# Nanobody variants against bacterial phosphoenolpyruvate synthase

Target, phosphoenolpyruvate synthase: MVQSEVSGICFTVHPVTKDYDQMIIEAGFGLGEAIVSGQITPDTYVIHKKKLTLLEVNVSEQSLAIVRGAKGTVHKKLNTKVGSKQKLNGKQIMELANLCLKIESHYRHPQDIEWTFSRKKFYITQSRPITTL

Starting nanobody, numbered sequentially: QLQLVESGGGLVQPGGSLRLSCAASGFTIHDVWMAWVRQPHGKGLEYIATIFGNKGSTYYSDSVKGRFTISRDNAKNTLYLQMNSLKPEDTAMYYCARLRFGGGKLILYKGQGTQVTVSS

Co-folded model of the target and the binder:
């Protein structure tokens, strides 16, 4: 069975509408490269930044995950019961949102943040300015 | 193979209406961010309408809000743009697009487009 690790991306501004009051979190089971490369459709969570409220939850079925193997990454098949589950719960979503707001504040610019969730903790793997605003 | 085919453009008088269609293949449109973008001759791309998710959440630019309506038929995997109260300023090539995010960028996959001309 696939590792229960969750990974994803956070945009501290809505990357389509340019709404600075919204944050977008994308989440998927396994490594975040599946999201970045477009191989899976992630969950999408929309957060109001000032109110810290969850505006929208869109759960997507995930039929595969990219996980670490012995010599790199491998694709693992997910059954429907696993792949249809919401990847982060509401408490986890808001914890991540707060962390990402601190990162945006530190850089004083909207950020594209890559993250992973493992062993009950969030880890930030990369942060870069959003260049398409 | 990802493919987007726009249709429904044409010549129309100011105040008129057109309905654009976009047949999508190679992916499921309700699973991703879909958009209509336009490019007036000699100018850059303008995002005008988007639709996403199971709820069909929509966004419109200020230039078209109230006049244009994005919609989709998930069973036909087809995206639509209803354009009402057309103005000469709406003259542009109109593209159907799938949006993806990666590496700090918005990545746009668009079709060949359909021309809309609003002549006074």
């Amino acid at each position: 069975m696939v590792q229960s690790e969750v990974s994803g991306i956070c945009f501290t501004v809505h990357p389509v509408t340019k709404d600075y009051d919204q944050m977008i979190i994308e989440a998927g089971f396994g490594l975040g490269e599946a999201i970045v490369s477009g191989q899976i459709t992630p969950d999408t969570y929309v957060i109001h930044k000032k109110k810290l409220t969850l505006l929208e939850v869109n759960v997507s079925e995930q039929s595969l995950a990219i996980v670490r193997g012995a010599k790199g990454t491998v694709h693992k098949k997910l059954n429907t019961k696993v792949g249809s589950k919401q990847k982060l719960n509401g408490k986890q979503i808001m914890e991540l949102a707060n962390l990402c707001l601190k990162i945006e504040s530190h850089y004083r610019h909207p950020q594209d943040i890559e993250w992973t969730f493992s062993r009950k903790k969030f880890y930030i793997t990369q942060s870069r300015p959003i260049t398409t605003l | 193979q990802l493919q987007l085919v726009e249709s429904g453009g044409g010549l129309v008088q100011p105040g008129g209406s057109l309905r654009l269609s976009c047949a999508a293949s190679g992916f499921t449109i309700h699973d991703v961010w879909m958009a209509w973008v336009r490019q007036p001759h000699g100018k850059g791309l303008e995002y005008i309408a988007t639709i996403f998710g199971n709820k069909g959440s929509t966004y419109y630019s200020d230039s078209v809000k109230g006049r244009f309506t994005i919609s989709r038929d998930n069973a036909k995997n087809t995206l639509y743009l209803q354009m009402n109260s057309l103005k000469p300023e709406d003259t542009a090539m109109y593209y159907c697009a799938r949006l993806r995010f990666g590496g700090g960028k918005l990545i746009l996959y668009k079709g060949q487009g359909t021309q809309v001309t609003v002549s006074s």

All structures and binding effects here are computed predictions, not experimental findings.

## Step 1: Y59H

Problem: Binder Y59 rests against target T17. Would Y59H be expected to raise or lower binding?

Solution: Raise it, most likely, and this variant becomes the running best. H59 also rests against T17, so the contacts do not explain the gain.

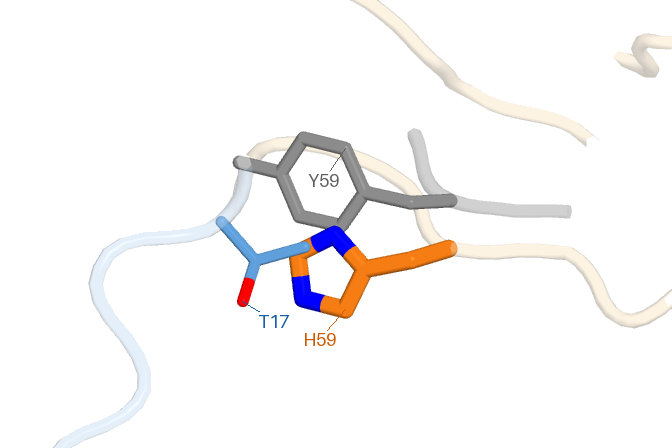
Y59H, with the old side chain gray, the new one orange and target T17 blue. Only one of the repeated predictions is pictured each time, with dashes for its possible hydrogen bonds; only those that persist from model to model count as bonds in the text.

## Step 2: R100F

Problem: Binder R100 hydrogen-bonds to the target's V36 backbone and lies against G38. Is the R100F variant a stronger or weaker binder than the running best?

Solution: A weaker one, as modelled. F100 finds no steady contact, although binder L106 gains target L133. The likely cost is the hydrogen bond, which a phenyl ring cannot donate.

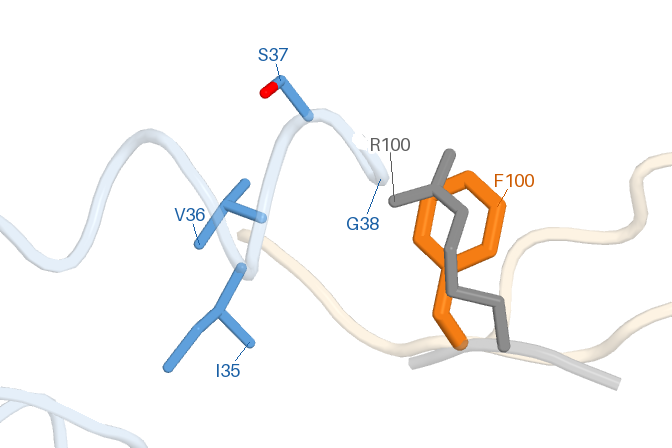
R100F with target I35, V36, S37 and G38.

## Step 3: L99M

Problem: Binder L99 touches target V16. Does L99M impair binding?

Solution: No, predicted binding is left intact, and L99 stays. Methionine also meets V16, suggesting that either hydrophobic side chain serves.

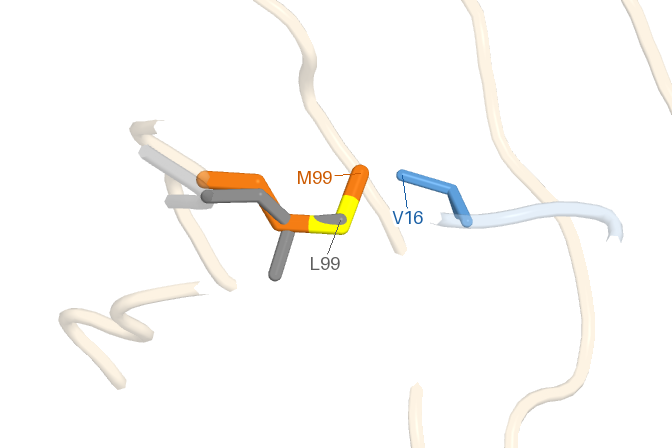
L99M with target V16.

## Step 4: T50K

Problem: Binder T50 also touches target V16. Will the target be bound less tightly after T50K?

Solution: Yes, far less tightly, by prediction. The binder cannot be placed reliably, so its contacts are unknown. A long, charged lysine probably fits poorly beside the nonpolar valine.

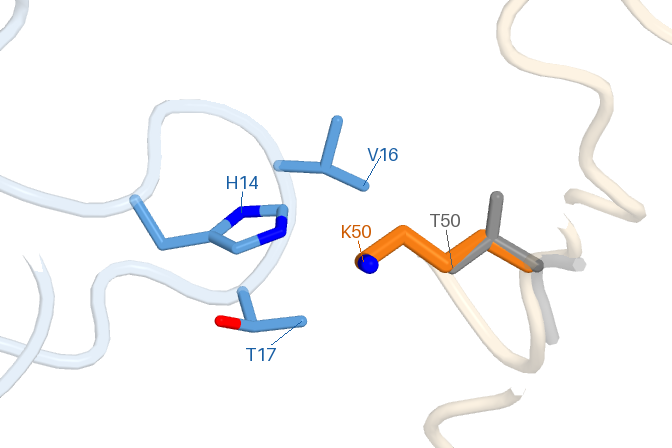
T50K with target H14, V16 and T17.

## Step 5: G104Y

Problem: The backbone of binder G104 hydrogen-bonds to target D112 and T131. If we make G104Y, do we lose affinity?

Solution: Yes, computed affinity falls. Y104 trades both bonds for contact with target R128, while binder L106 gains target L133. Glycine's small size and flexibility may let the backbone approach closely enough to bond.

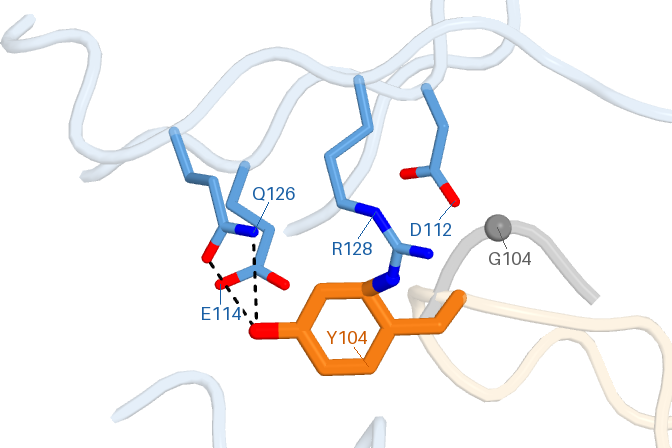
G104Y with target D112, E114, Q126 and R128.

## Step 6: L106V

Problem: In the running best, binder L106 grazes target T132. Would L106V be expected to raise or lower binding?

Solution: Raise it, most likely, and the replacement is kept. V106 meets target P15 and forms a backbone hydrogen bond to T132. Binder W33 and K105 gain target I24 and T132, respectively. The shorter side chain may let the loop settle closer.

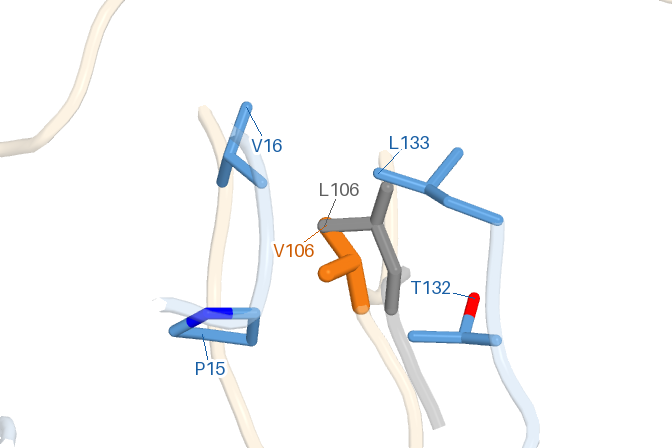
L106V with target P15, V16, T132 and L133.

## Step 7: W33F

Problem: Binder W33 contacts target H14, I24 and T44. Does W33F make a stronger or weaker binder?

Solution: A stronger one is predicted, and F33 is carried forward. It keeps target H14 and exchanges I24 and T44 for V16, while binder D31 gains a hydrogen bond to target N58. The smaller ring perhaps fits the loop bearing H14 and V16 better.

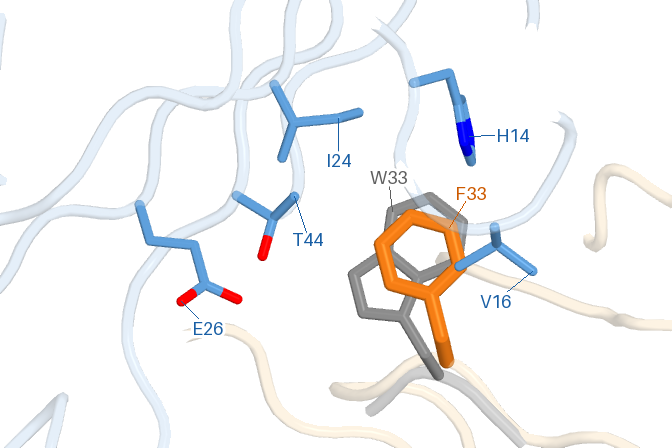
W33F with target H14, V16, I24, E26 and T44.

## Step 8: S57R

Problem: Binder S57 hydrogen-bonds to target E56. Does S57R impair binding?

Solution: No, modelled binding is about the same, and S57 stays. R57 only brushes target L55 and E56, but attraction between opposite charges may offset the lost bond.

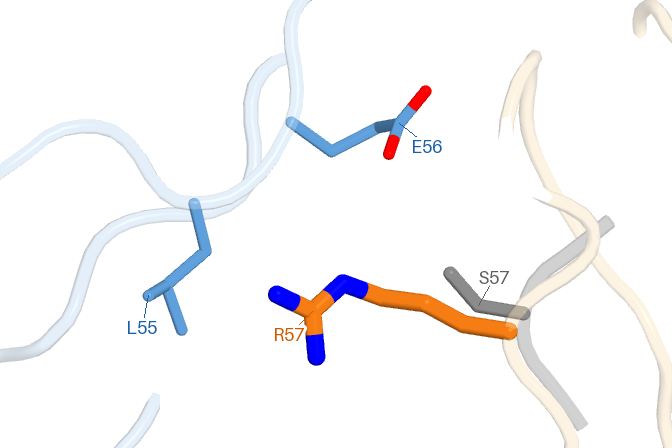
S57R with target L55 and E56.

## Step 9: H30G

Problem: Binder H30 scarcely reaches target N58. Will the target be held less tightly after H30G?

Solution: Yes, looser binding is predicted. G30 is similarly peripheral. Binder N54 and R98 gain hydrogen bonds to the target's V57 backbone and T41, respectively, but binder F52 loses target E56. These mixed changes give no clear explanation, though glycine may loosen the loop.

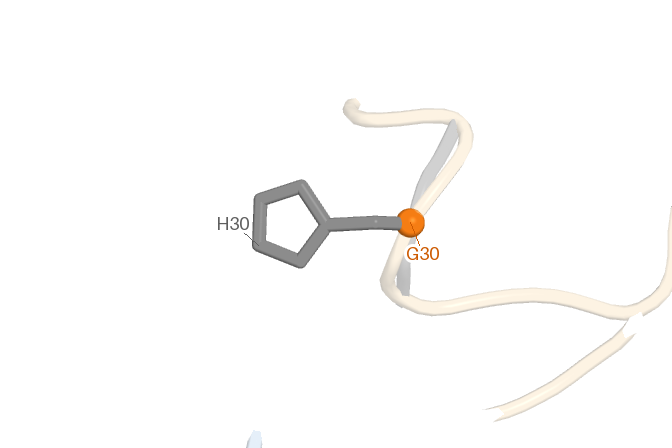
H30G, with no target residue near enough to draw.

## Step 10: G102R

Problem: Binder G102 skims target I9, F11 and D112. Does G102R cost us affinity?

Solution: Yes, predicted affinity drops. R102 meets target V36 instead, binder D31 loses its bond to target N58, and binder R100 leaves target G38. Added bulk probably displaces the loop.

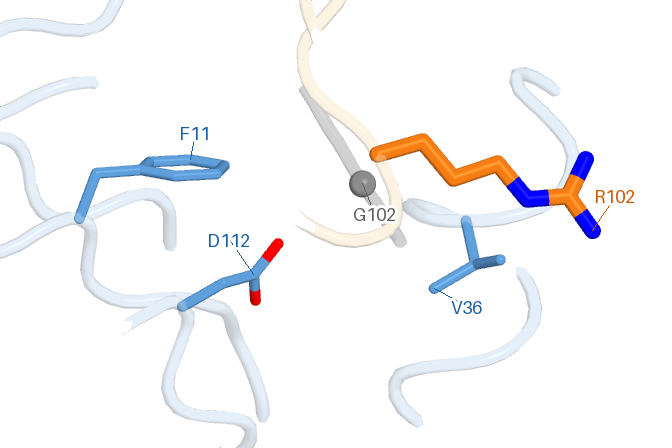
G102R with target F11, V36 and D112.

## Step 11: V32Q

Problem: Binder V32 lightly touches target T41. Should we expect V32Q to raise or lower binding?

Solution: Lower it greatly, by prediction. Q32 hydrogen-bonds to T41, but binder D31 loses its bond to target N58, and binder R100 loses target V36 and G38. Accommodating one new bond apparently disturbs more valuable contacts.

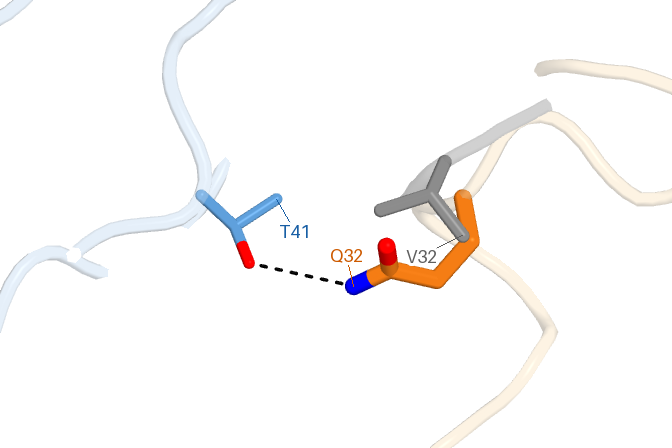
V32Q with target T41.

## Step 12: H59Y

Problem: Binder H59 lies against target T17. Is the H59Y variant stronger or weaker than the running best?

Solution: Far weaker, as computed. The restored tyrosine still meets T17, but binder T50 loses target V16. The larger ring may disturb neighbouring packing, consistent with step 1.

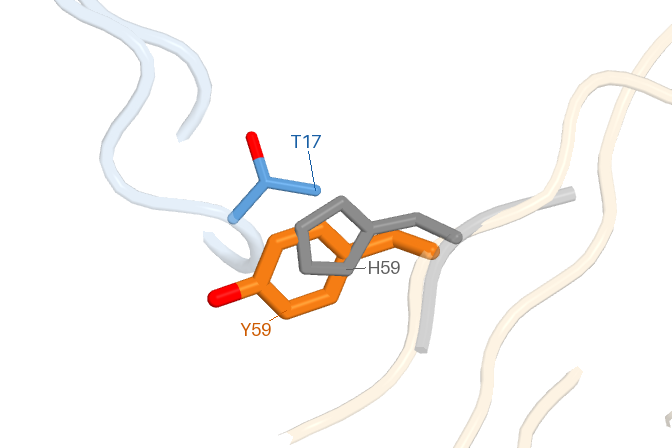
H59Y with target T17.

## Step 13: H59T

Problem: Starting again from binder H59 against target T17, does H59T impair binding?

Solution: Yes, predicted binding is severely impaired. T59 only grazes target H14 and T17. Binder F33 loses target H14 and binder D31 its bond to target N58, although binder V106 gains target V16. Threonine seems too short, leaving histidine the best fit of the three.

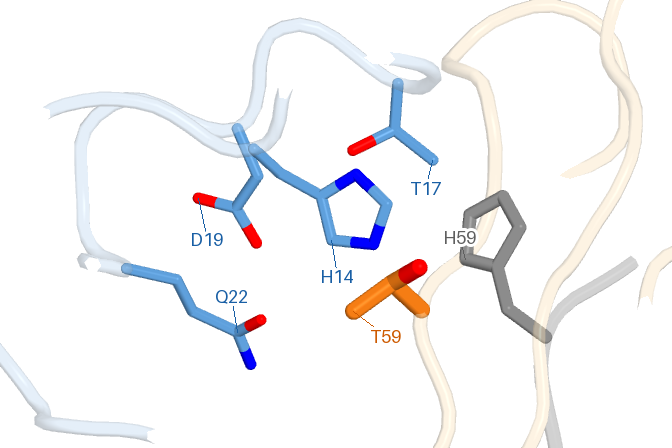
H59T with target H14, T17, D19 and Q22.

## Step 14: F52H

Problem: Binder F52 lies across target strand residues T44, E56 and N58. Will binding be less tight after F52H?

Solution: Yes, much less tight in the model. H52 keeps T44 and N58 and hydrogen-bonds to E56. Binder F33 gains target I24, while binder D31 loses its bond to target N58. This surface seems to reward a nonpolar ring over an extra polar contact.

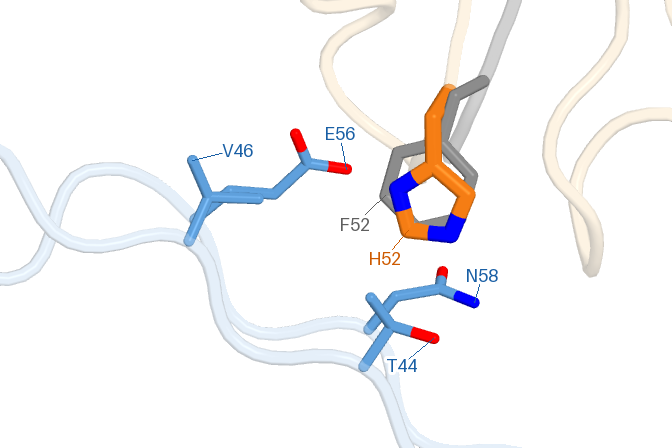
F52H with target T44, V46, E56 and N58.

## Step 15: G102M

Problem: Binder G102 makes only glancing contact with target I9, F11 and D112. If we make G102M, do we lose affinity?

Solution: Yes, affinity is expected to fall. M102 meets target V36, binder N54 gains a hydrogen bond to the target's V57 backbone, and binder S57 loses its bond to target E56. Since neutral methionine and charged arginine both hurt, size is the likelier cause.

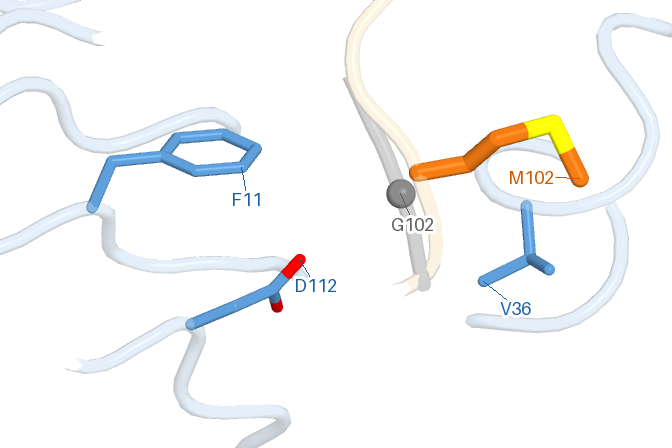
G102M with target F11, V36 and D112.

## Step 16: D31S

Problem: Binder D31 hydrogen-bonds to target N58 and touches S60. Would D31S be expected to raise or lower binding?

Solution: Raise it, most likely, and S31 joins the running best. It merely brushes target T41, N58 and S60, so contacts do not explain the gain. Serine may avoid the cost of partly burying a charge.

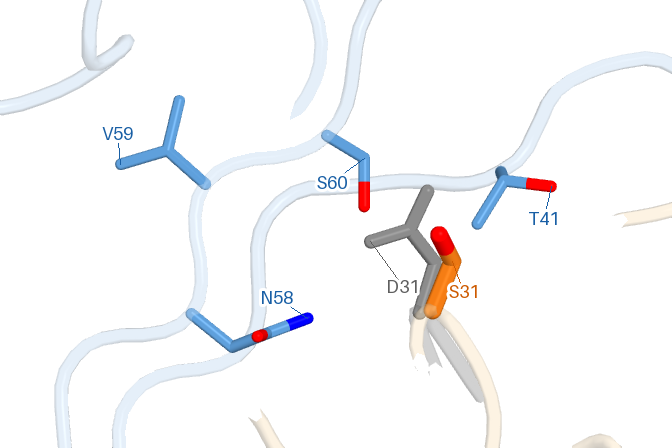
D31S with target T41, N58, V59 and S60.

## What this target wants

The best design, D31S+W33F+Y59H+L106V, is predicted to bind far better than the start, with a confidently modelled interface.

Its sequence: QLQLVESGGGLVQPGGSLRLSCAASGFTIHSVFMAWVRQPHGKGLEYIATIFGNKGSTHYSDSVKGRFTISRDNAKNTLYLQMNSLKPEDTAMYYCARLRFGGGKVILYKGQGTQVTVSS

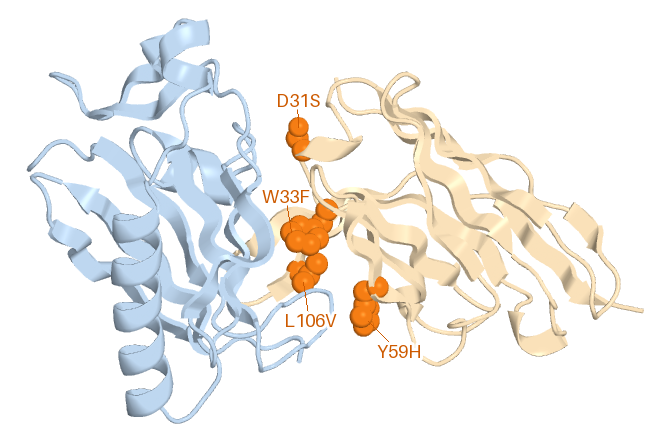
The final complex, with the target pale blue, the binder pale orange and the replaced side chains as orange spheres.

Around the target's H14 to T17 loop, the predictions favor close, largely hydrophobic packing from the binder: phenylalanine at 33, threonine rather than lysine at 50, histidine at 59, leucine or methionine at 99, and valine at 106. Binder F101 also sits here but is never varied.

Elsewhere they favor binder F52 across the target's strands, binder R100 bonding to the target's V36 backbone, and glycines at binder 102 and 104 near target D112. At the binder's edge, they prefer H30, S31 and V32, while 57 accepts serine or arginine.

The predictions argue against adding bulk at those glycines, and against polar replacements at binder 32 or 52, even when these bring a new hydrogen bond.